# Mutating a nanobody against the helical face of a DC-UbP/UBTD2 domain

An arginine flanked by glutamates was the most distinctive residue of this site, a largely helical surface where charged side chains gave way to alanines, a leucine and an isoleucine. The target was a DC-UbP/UBTD2 N-terminal domain-containing protein from flowering plants (Mesangiospermae), and the binder was a 122-residue nanobody.

Target sequence: MGCIGSSQARNEGGAKRKKIMKPKPWAHTEPITRAQLTNMREEFWDTSPHYGGQREIWEALRAAAEADLKLAQTIVDSAGVIVQNRDLTLCWDERGARYELPRYVLSEPTNLIREEGQ

Starting nanobody: QVQLVETGGGLVQPGGSLRLSCTASGYTSNVLMMNWVRQAPGKGLEWLSGILIRTGTAYYVDSVKGRFTISRDNAKNTLYLQMNSLQPDDTAVYFCARLDRPGGGNGGFSYWGQGTQVTVSS

A model of the two together, with the target as the first chain:
Amino acid sequence: MGCIGSSQARNEGGAKRKKIMKPKPWAHTEPITRAQLTNMREEFWDTSPHYGGQREIWEALRAAAEADLKLAQTIVDSAGVIVQNRDLTLCWDERGARYELPRYVLSEPTNLIREEGQ
Amino acid sequence: QVQLVETGGGLVQPGGSLRLSCTASGYTSNVLMMNWVRQAPGKGLEWLSGILIRTGTAYYVDSVKGRFTISRDNAKNTLYLQMNSLQPDDTAVYFCARLDRPGGGNGGFSYWGQGTQVTVSS
């Protein structure tokens, strides 16, 4: 019953395919540089697969996080990712494993410190 | 410095086949995904296919599934696109494009080739 209700037509509901979007604008608890953001992202992607889930799904999610929305949609649909939050912050696989993505791997914070040439 | 060079384009009759190659040089340790993208005359860019480097998993846009096959040869740093059952609507410039892990998200291919022309005409 977590779906949009029994009145949803099966074909129209696109029950297997939520249209994904970027997270709403957000601010990090403190301003950070792009180098710091990159390090945070690398640490997340290197560490999270050790706590559960399937390597193939983690790699698909990493590619989706870096891709434009159209490509990201194709990746998650093809990989069998079940999208709970449209911004990809919460997803599942068909085995029921949970994948939580922090916003900082999905978009830049509004208070990113802009280095020269950015 | 990273360079991507496409080859293998040309003129082919409807129903024909071509195999495109993309030879990569330069630093490769950041690569998440190698991709094929095309641009038909007067149209925008259309992503066709990509392959995840670490797992080898391939993805395709629906319009080319079953006709196109992406593959790679790691020893030669070469990406391929086998295109079968070509039709006039496949006429386009075909680019290989590289998605790196410190990309910008939303459309952030870091490197592009110069493209190779494919023309499907009788």

All structures and binding effects here came from computation rather than measurement. Numbering runs sequentially along each chain and follows no antibody scheme. Residues belong to the nanobody unless assigned to the target.

## Trial 1: D100->H + G103->R

In CDR3, D100 grazed target E66, and the backbone of G103 hydrogen-bonded to the same glutamate. Predicted binding strength for the variant was far lower than for the starting design. No reliable pose emerged, so contacts could not explain the loss. Two bulky replacements may have disturbed the loop's shape.

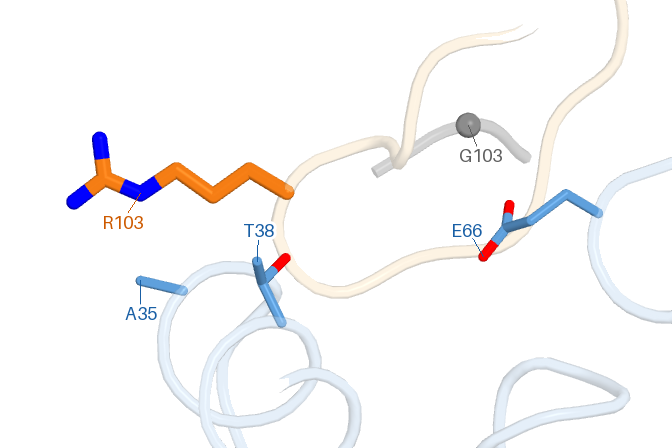
G103->R laid onto the earlier pose near target A35, T38 and E66, with the old side chain gray, the new one orange and target residues blue. These views use one predicted model apiece and draw its polar contacts as dashes; the text counts only contacts that most of the models share.

## Trial 2: L52->I + D100->E

L52 in CDR2 rested against target E59, while D100 lay at the edge of target E66. If tested, this pair was expected to come out far behind the starting design. The variant could not be placed with confidence. Both mutations preserved chemical character, which suggested that branching or length mattered at one position or both.

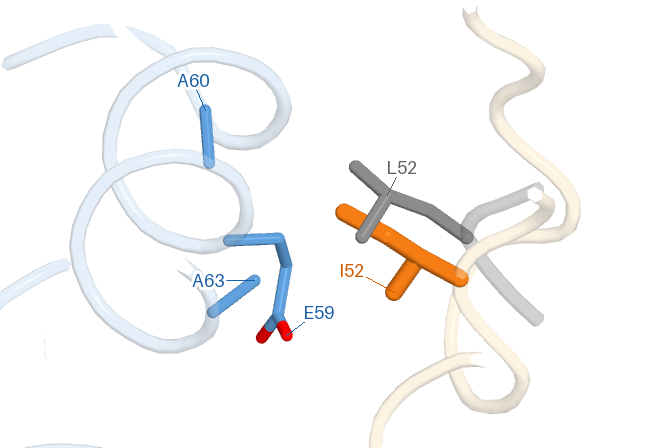
L52->I with target E59, A60 and A63.

## Trial 3: L99->W + F109->M

In CDR3, L99 lay across target A63, E66 and A67, and F109 leaned on target L71. With these mutations in place, the modelled engagement was far worse than at the start. There was no dependable pose to inspect, although tryptophan may have been too large for the leucine's seat against the helix.

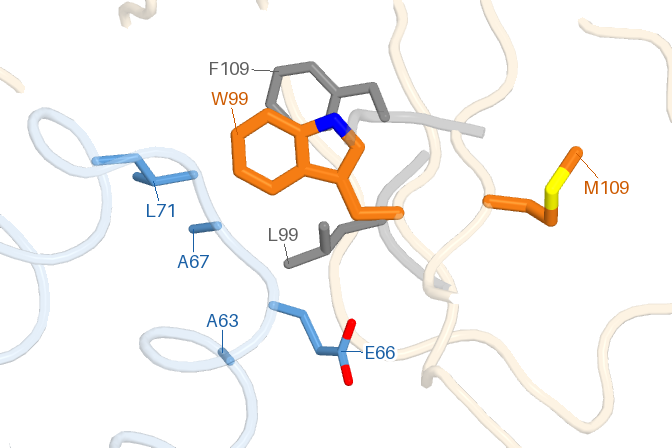
L99->W + F109->M laid onto the earlier pose, with target A63, E66, A67 and L71.

## Trial 4: R101->Q + N106->L

R101 in CDR3 formed a salt bridge with target E42 but also sat near the positive charge of target R62. N106 had no lasting contact. Introducing the pair was predicted to raise binding, and it became the best design so far.

Q101 gave up the salt bridge and instead packed against and hydrogen-bonded to target R62 and E66, while L106 found no steady partner. Relief of charge repulsion was one possible reason, but an indirect effect of L106 on the loop could not be separated from it.

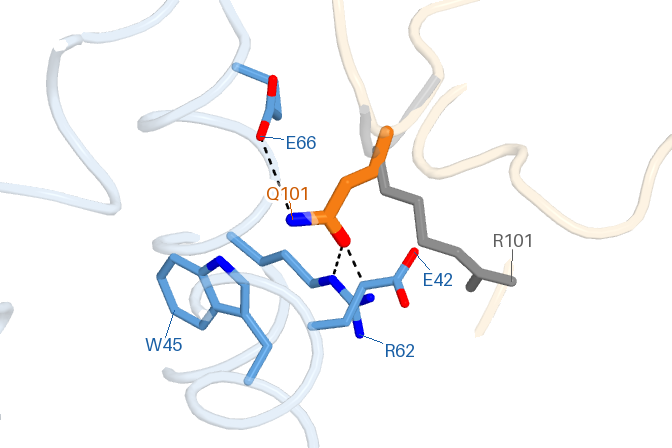
R101->Q with target E42, W45, R62 and E66.

## Trial 5: L52->F + P102->I

L52 now contacted target E59 and A60, and P102 in CDR3 brushed target E66. Computed affinity after these mutations stood far below that of the best design so far. With no trustworthy pose, the cause stayed open: the phenyl ring might have crowded the helix, or losing proline might have loosened CDR3.

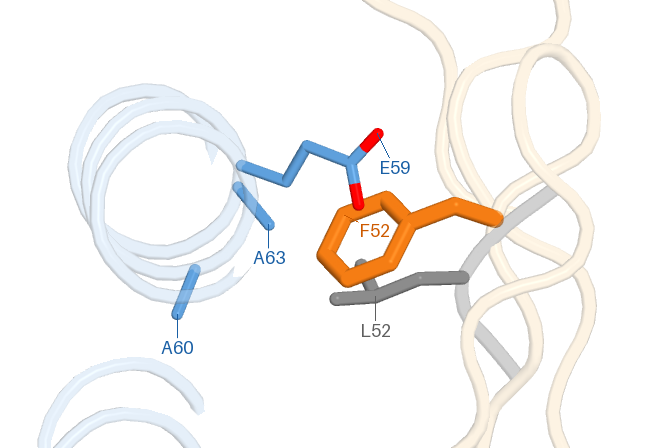
L52->F with target E59, A60 and A63.

## Trial 6: T55->V

T55 in CDR2 sat against target R55 and E59. The modelled interface after the mutation was plausibly more stable, and V55 was carried forward.

Valine kept both neighbours, although Q101 stopped packing against target R62. Swapping a hydroxyl for a methyl barely altered the shape, so the gain probably came from a better match to the aliphatic stems of those charged target side chains.

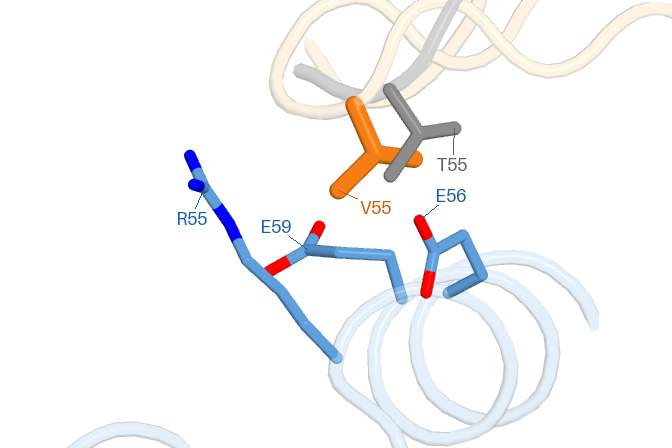
T55->V with target R55, E56 and E59.

## Trial 7: Q101->R + G103->E

Q101 hydrogen-bonded to target R62 and lay against target E66, which also bonded to the G103 backbone. Predicted binding strength seemed lower than for the best design so far.

R101 recovered its salt bridge to target E42, along with its proximity to target R62. E103 lost the backbone bond and only skimmed target T38, and the binder's R54 came near the like-charged target R55. Either the lost bond or the added repulsion could have contributed.

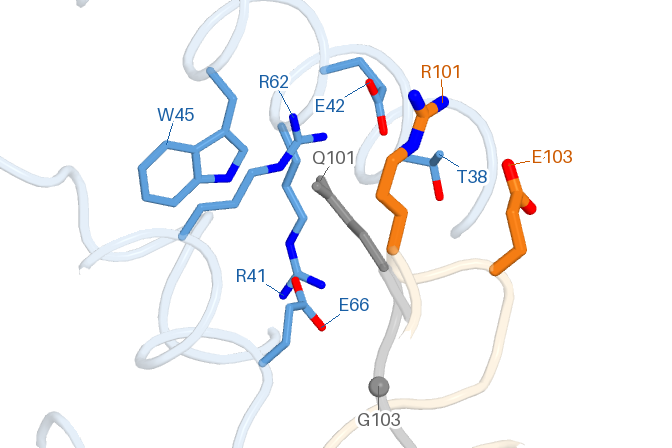
Q101->R + G103->E with target T38, E42, R62 and E66.

## Trial 8: R54->Q + D100->S

R54 in CDR2 packed against target E59 and formed a salt bridge with it, despite nearby target R62. D100 made only glancing contact with target E66. In a test, the variant was expected to fall far behind the best design so far.

Q54 retained the packing without the charge pairing, and S100 remained marginal. The missing salt bridge was the visible suspect, though D100 may also have supported CDR3 from within.

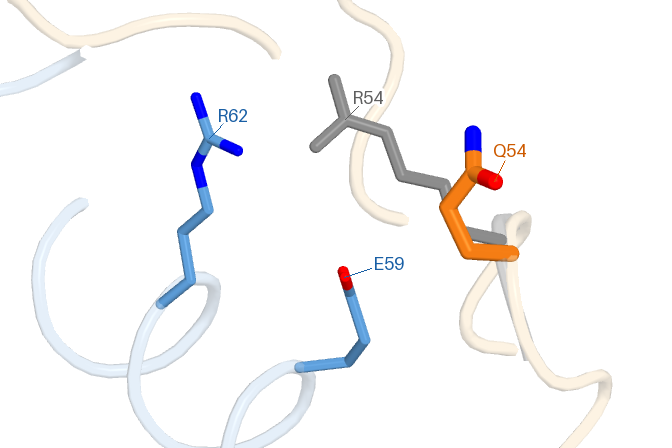
R54->Q with target E59 and R62.

## Trial 9: Y59->P + G103->L

Y59 in CDR2 covered target S78 and A79, and G103 held its backbone bond to target E66. With both mutations in place, the target was predicted to be engaged far worse than by the best design so far.

P59 kept the same partners, and the binder's W47 and Y60 gained contacts with target S78. However, L103 had no stable contact, and L99 came away from target E66 and A67. The weakened CDR3 grip seemed to outweigh the additions, and proline may also have strained its own strand.

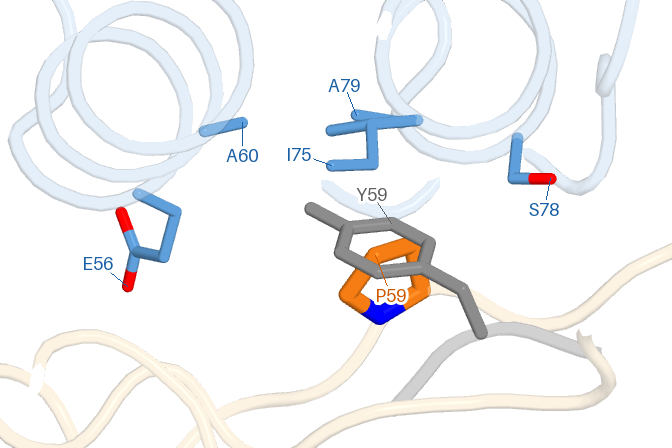
Y59->P with target I75, S78 and A79.

## Trial 10: G103->E + G105->N

Of these CDR3 glycines, G103 bonded to target E66 and G105 had no regular partner. Introducing the two side chains lowered computed binding relative to the best design so far.

The E103 backbone now bonded to target R34, N105 to target R41 and the backbone of target A65, and the binder's T57 to target E56. These hydrogen bonds apparently failed to repay the cost of rearranging the loop.

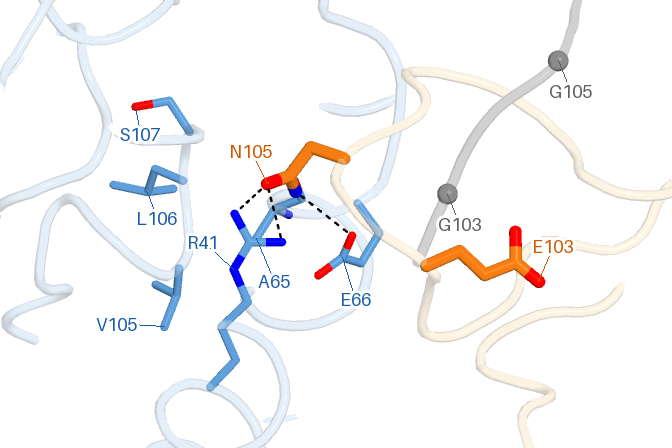
G103->E + G105->N near target R41, A65 and E66, with the old binder laid onto the new pose.

## Trial 11: G105->N

Here G105, which had no persistent contact, was changed alone. Predicted affinity stood about level with that of the best design so far, and the mutation was not kept. N105 merely brushed target E108. Its neutrality pointed to G103->E as the likely liability in trial 10, and perhaps in trial 7.

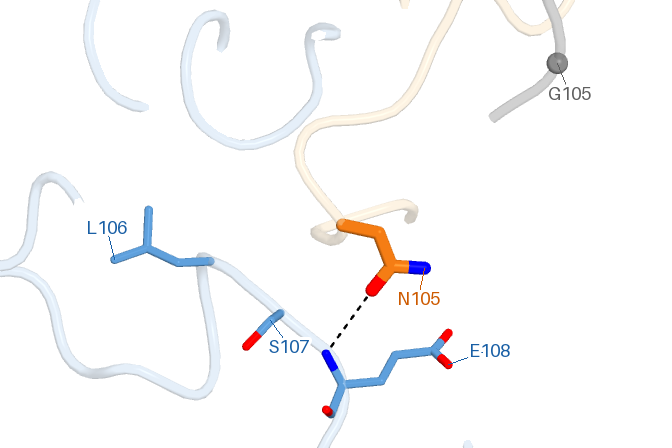
G105->N near target L106, S107 and E108, with the old binder laid onto the new pose.

## Trial 12: V55->T + Q101->Y

V55 rested on target R55 and E59, while Q101 bonded to target R62 and touched target E66. The resulting interface was predicted to be less stable than that of the best design so far.

Y101 spread across target E42, R62 and E66 and hydrogen-bonded to the backbone of target E42, whereas T55 kept only target E59. Undoing the favorable valine could have accounted for the decline, leaving the tyrosine's own effect uncertain.

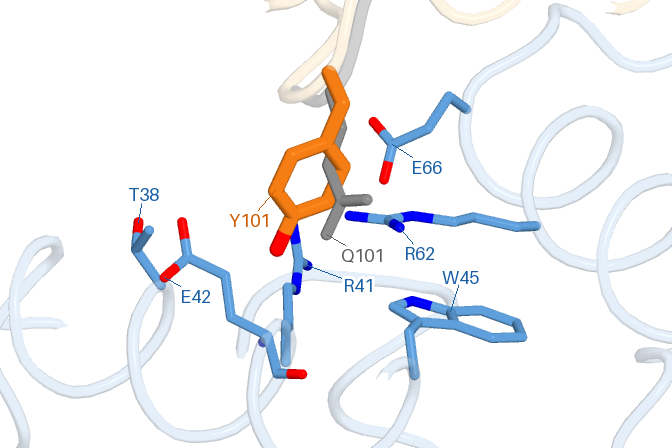
Q101->Y with target E42, W45, R62 and E66.

## Trial 13: Q101->R + F109->G

Q101 still spanned target R62 and E66, and the F109 ring lay on target L71. Computed binding strength for this variant was higher than for the best design so far, and both mutations were carried forward.

R101 regained the salt bridge to target E42, still close to target R62. G109 made no steady contact, and framework W47 also left target L71. The salt bridge may have helped, or glycine may have let CDR3 settle more comfortably. Contacts alone did not explain the gain, since trial 4 had improved while removing the same arginine.

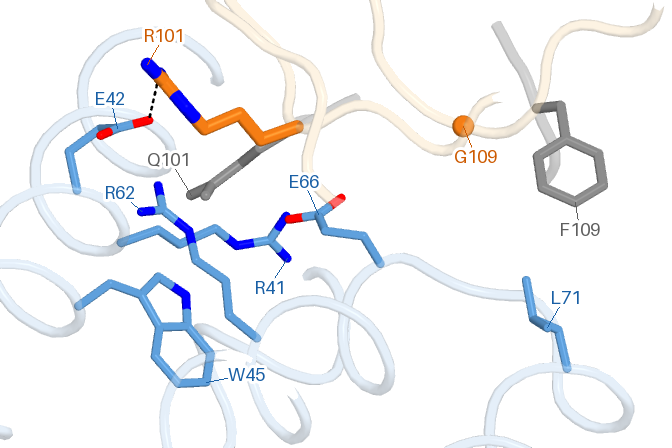
Q101->R + F109->G with target E42, R62, E66 and L71.

## Trial 14: V55->T + L106->N

Both mutations restored starting residues. V55 by now touched target R55, E56 and E59, while L106 had no consistent partner. If tested, the variant was expected to trail far behind the best design so far.

No convincing pose was found. The result fitted the earlier preference for valine, and its size hinted that L106 might matter indirectly.

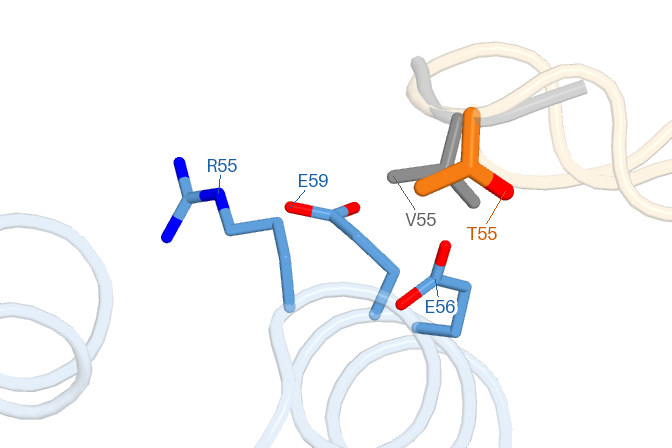
V55->T laid onto the earlier pose, with target R55, E56 and E59.

## Trial 15: N35->L

N35 in CDR1 only just reached target L71. With leucine in place, modelled engagement was far worse than for the best design so far.

Both L35 and W47 now packed against target L71, so the contacts offered no obvious explanation. This position usually points into a crowded region beneath CDR3, where asparagine may have made internal hydrogen bonds that leucine could not.

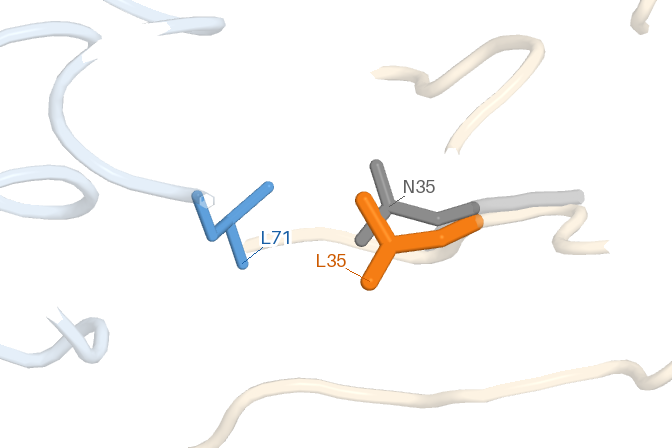
N35->L with target L71.

## Trial 16: L99->A

L99 occupied the patch formed by target A63, E66 and A67. Introducing alanine was predicted to lower binding sharply from the best design so far.

A99 scarcely reached target E66 and A67, and the pose shifted. V55 lost target R55, while the binder's L106 picked up target I20 and P23 and a backbone hydrogen bond with target A65. Leucine's nonpolar bulk had probably seated the nanobody on the helix, a job the new contacts did not replace.

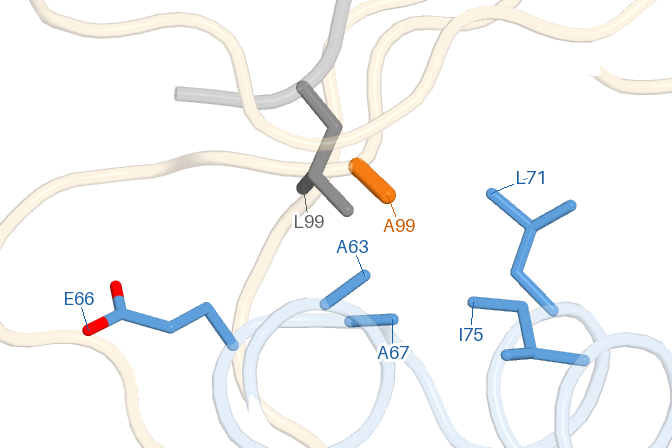
L99->A with target A63, E66, A67, L71 and I75.

## Trial 17: D100->Y + P102->R

D100 still grazed target E66, and P102 now packed against it. Predicted affinity after the pair stood far below that of the best design so far.

Y100 stayed peripheral and R102 found no stable partner. In a shifted pose, R101 bonded to the backbone of target A65, and L99 abandoned target A63, E66 and A67 to join W47 on target L71. The original aspartate, proline or both had probably kept CDR3 in register.

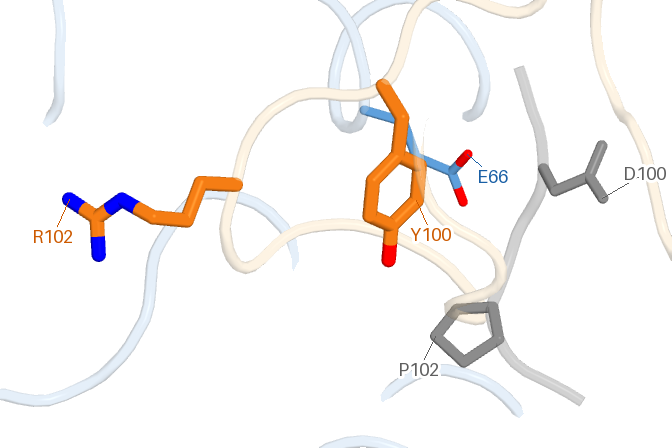
D100->Y + P102->R near target E66, with the old binder laid onto the new pose.

## Trial 18: M33->W + R54->S

M33 in CDR1 contacted target A63 and I75, and R54 held its salt bridge to target E59. The modelled interface was plausibly less stable than that of the best design so far.

W33 kept target I75 but traded target A63 for L71, and S54 offered target E59 only a hydrogen bond. The pose moved, and V55 lost that glutamate. Either the larger ring or the lost charge pairing could have been responsible.

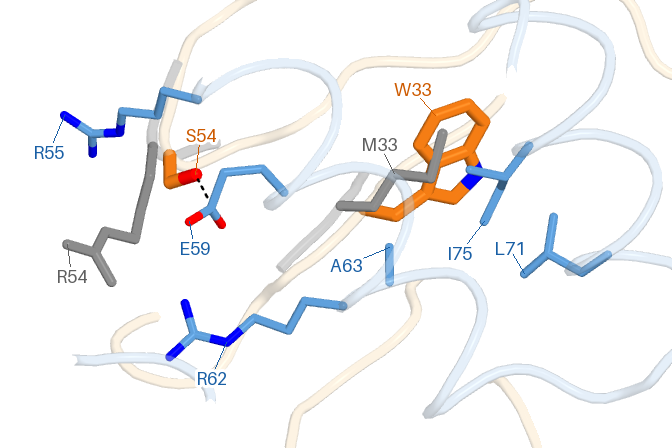
M33->W + R54->S with target E59, A63, L71 and I75.

## The best design: T55->V + N106->L + F109->G

The best design overall came from trial 13. It was predicted to bind far better than the start, with a confidently modelled interface. Position 101 had returned to arginine, leaving three net mutations.

Final nanobody: QVQLVETGGGLVQPGGSLRLSCTASGYTSNVLMMNWVRQAPGKGLEWLSGILIRVGTAYYVDSVKGRFTISRDNAKNTLYLQMNSLQPDDTAVYFCARLDRPGGGLGGGSYWGQGTQVTVSS

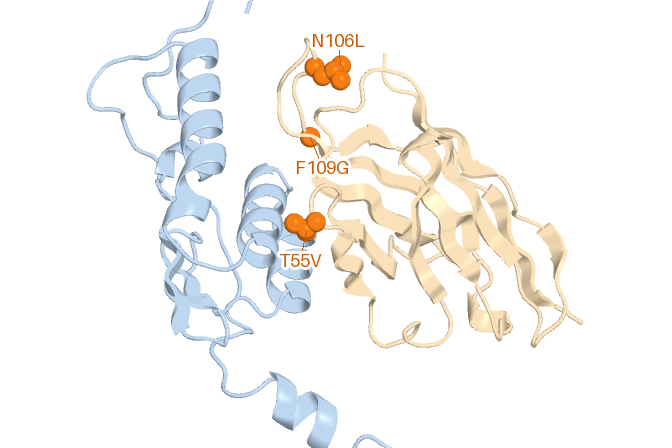
The final complex, with the target pale blue, the binder pale orange and the side chains that differ from the start as orange spheres.

## What this target wanted

The predictions favored medium-sized nonpolar side chains against the helices. The clearest cases were leucine at 99, over target A63, E66 and A67, and valine rather than threonine at 55, against target R55, E56 and E59. L52 on target E59 and A60, M33 on target A63 and I75, and Y59 on target S78 and A79 extended this surface, although they were changed only in pairs. L32, W47 and T57 also packed against the target but were never varied.

The favored design met target E59 with R54 and target E42 with R101. Both variants lacking R54 fared worse, whereas position 101 also accommodated glutamine. L106 and G109 accompanied predicted gains without steady contacts or individual proof of benefit.

The predictions argued against shrinking L99, putting leucine at 35 or replacing G103 and, less directly, against disturbing D100 or P102 or placing large aromatics at 33, 52 or 99. Preserving the seating of CDR2 and CDR3 appeared to matter more than adding contacts around the rim.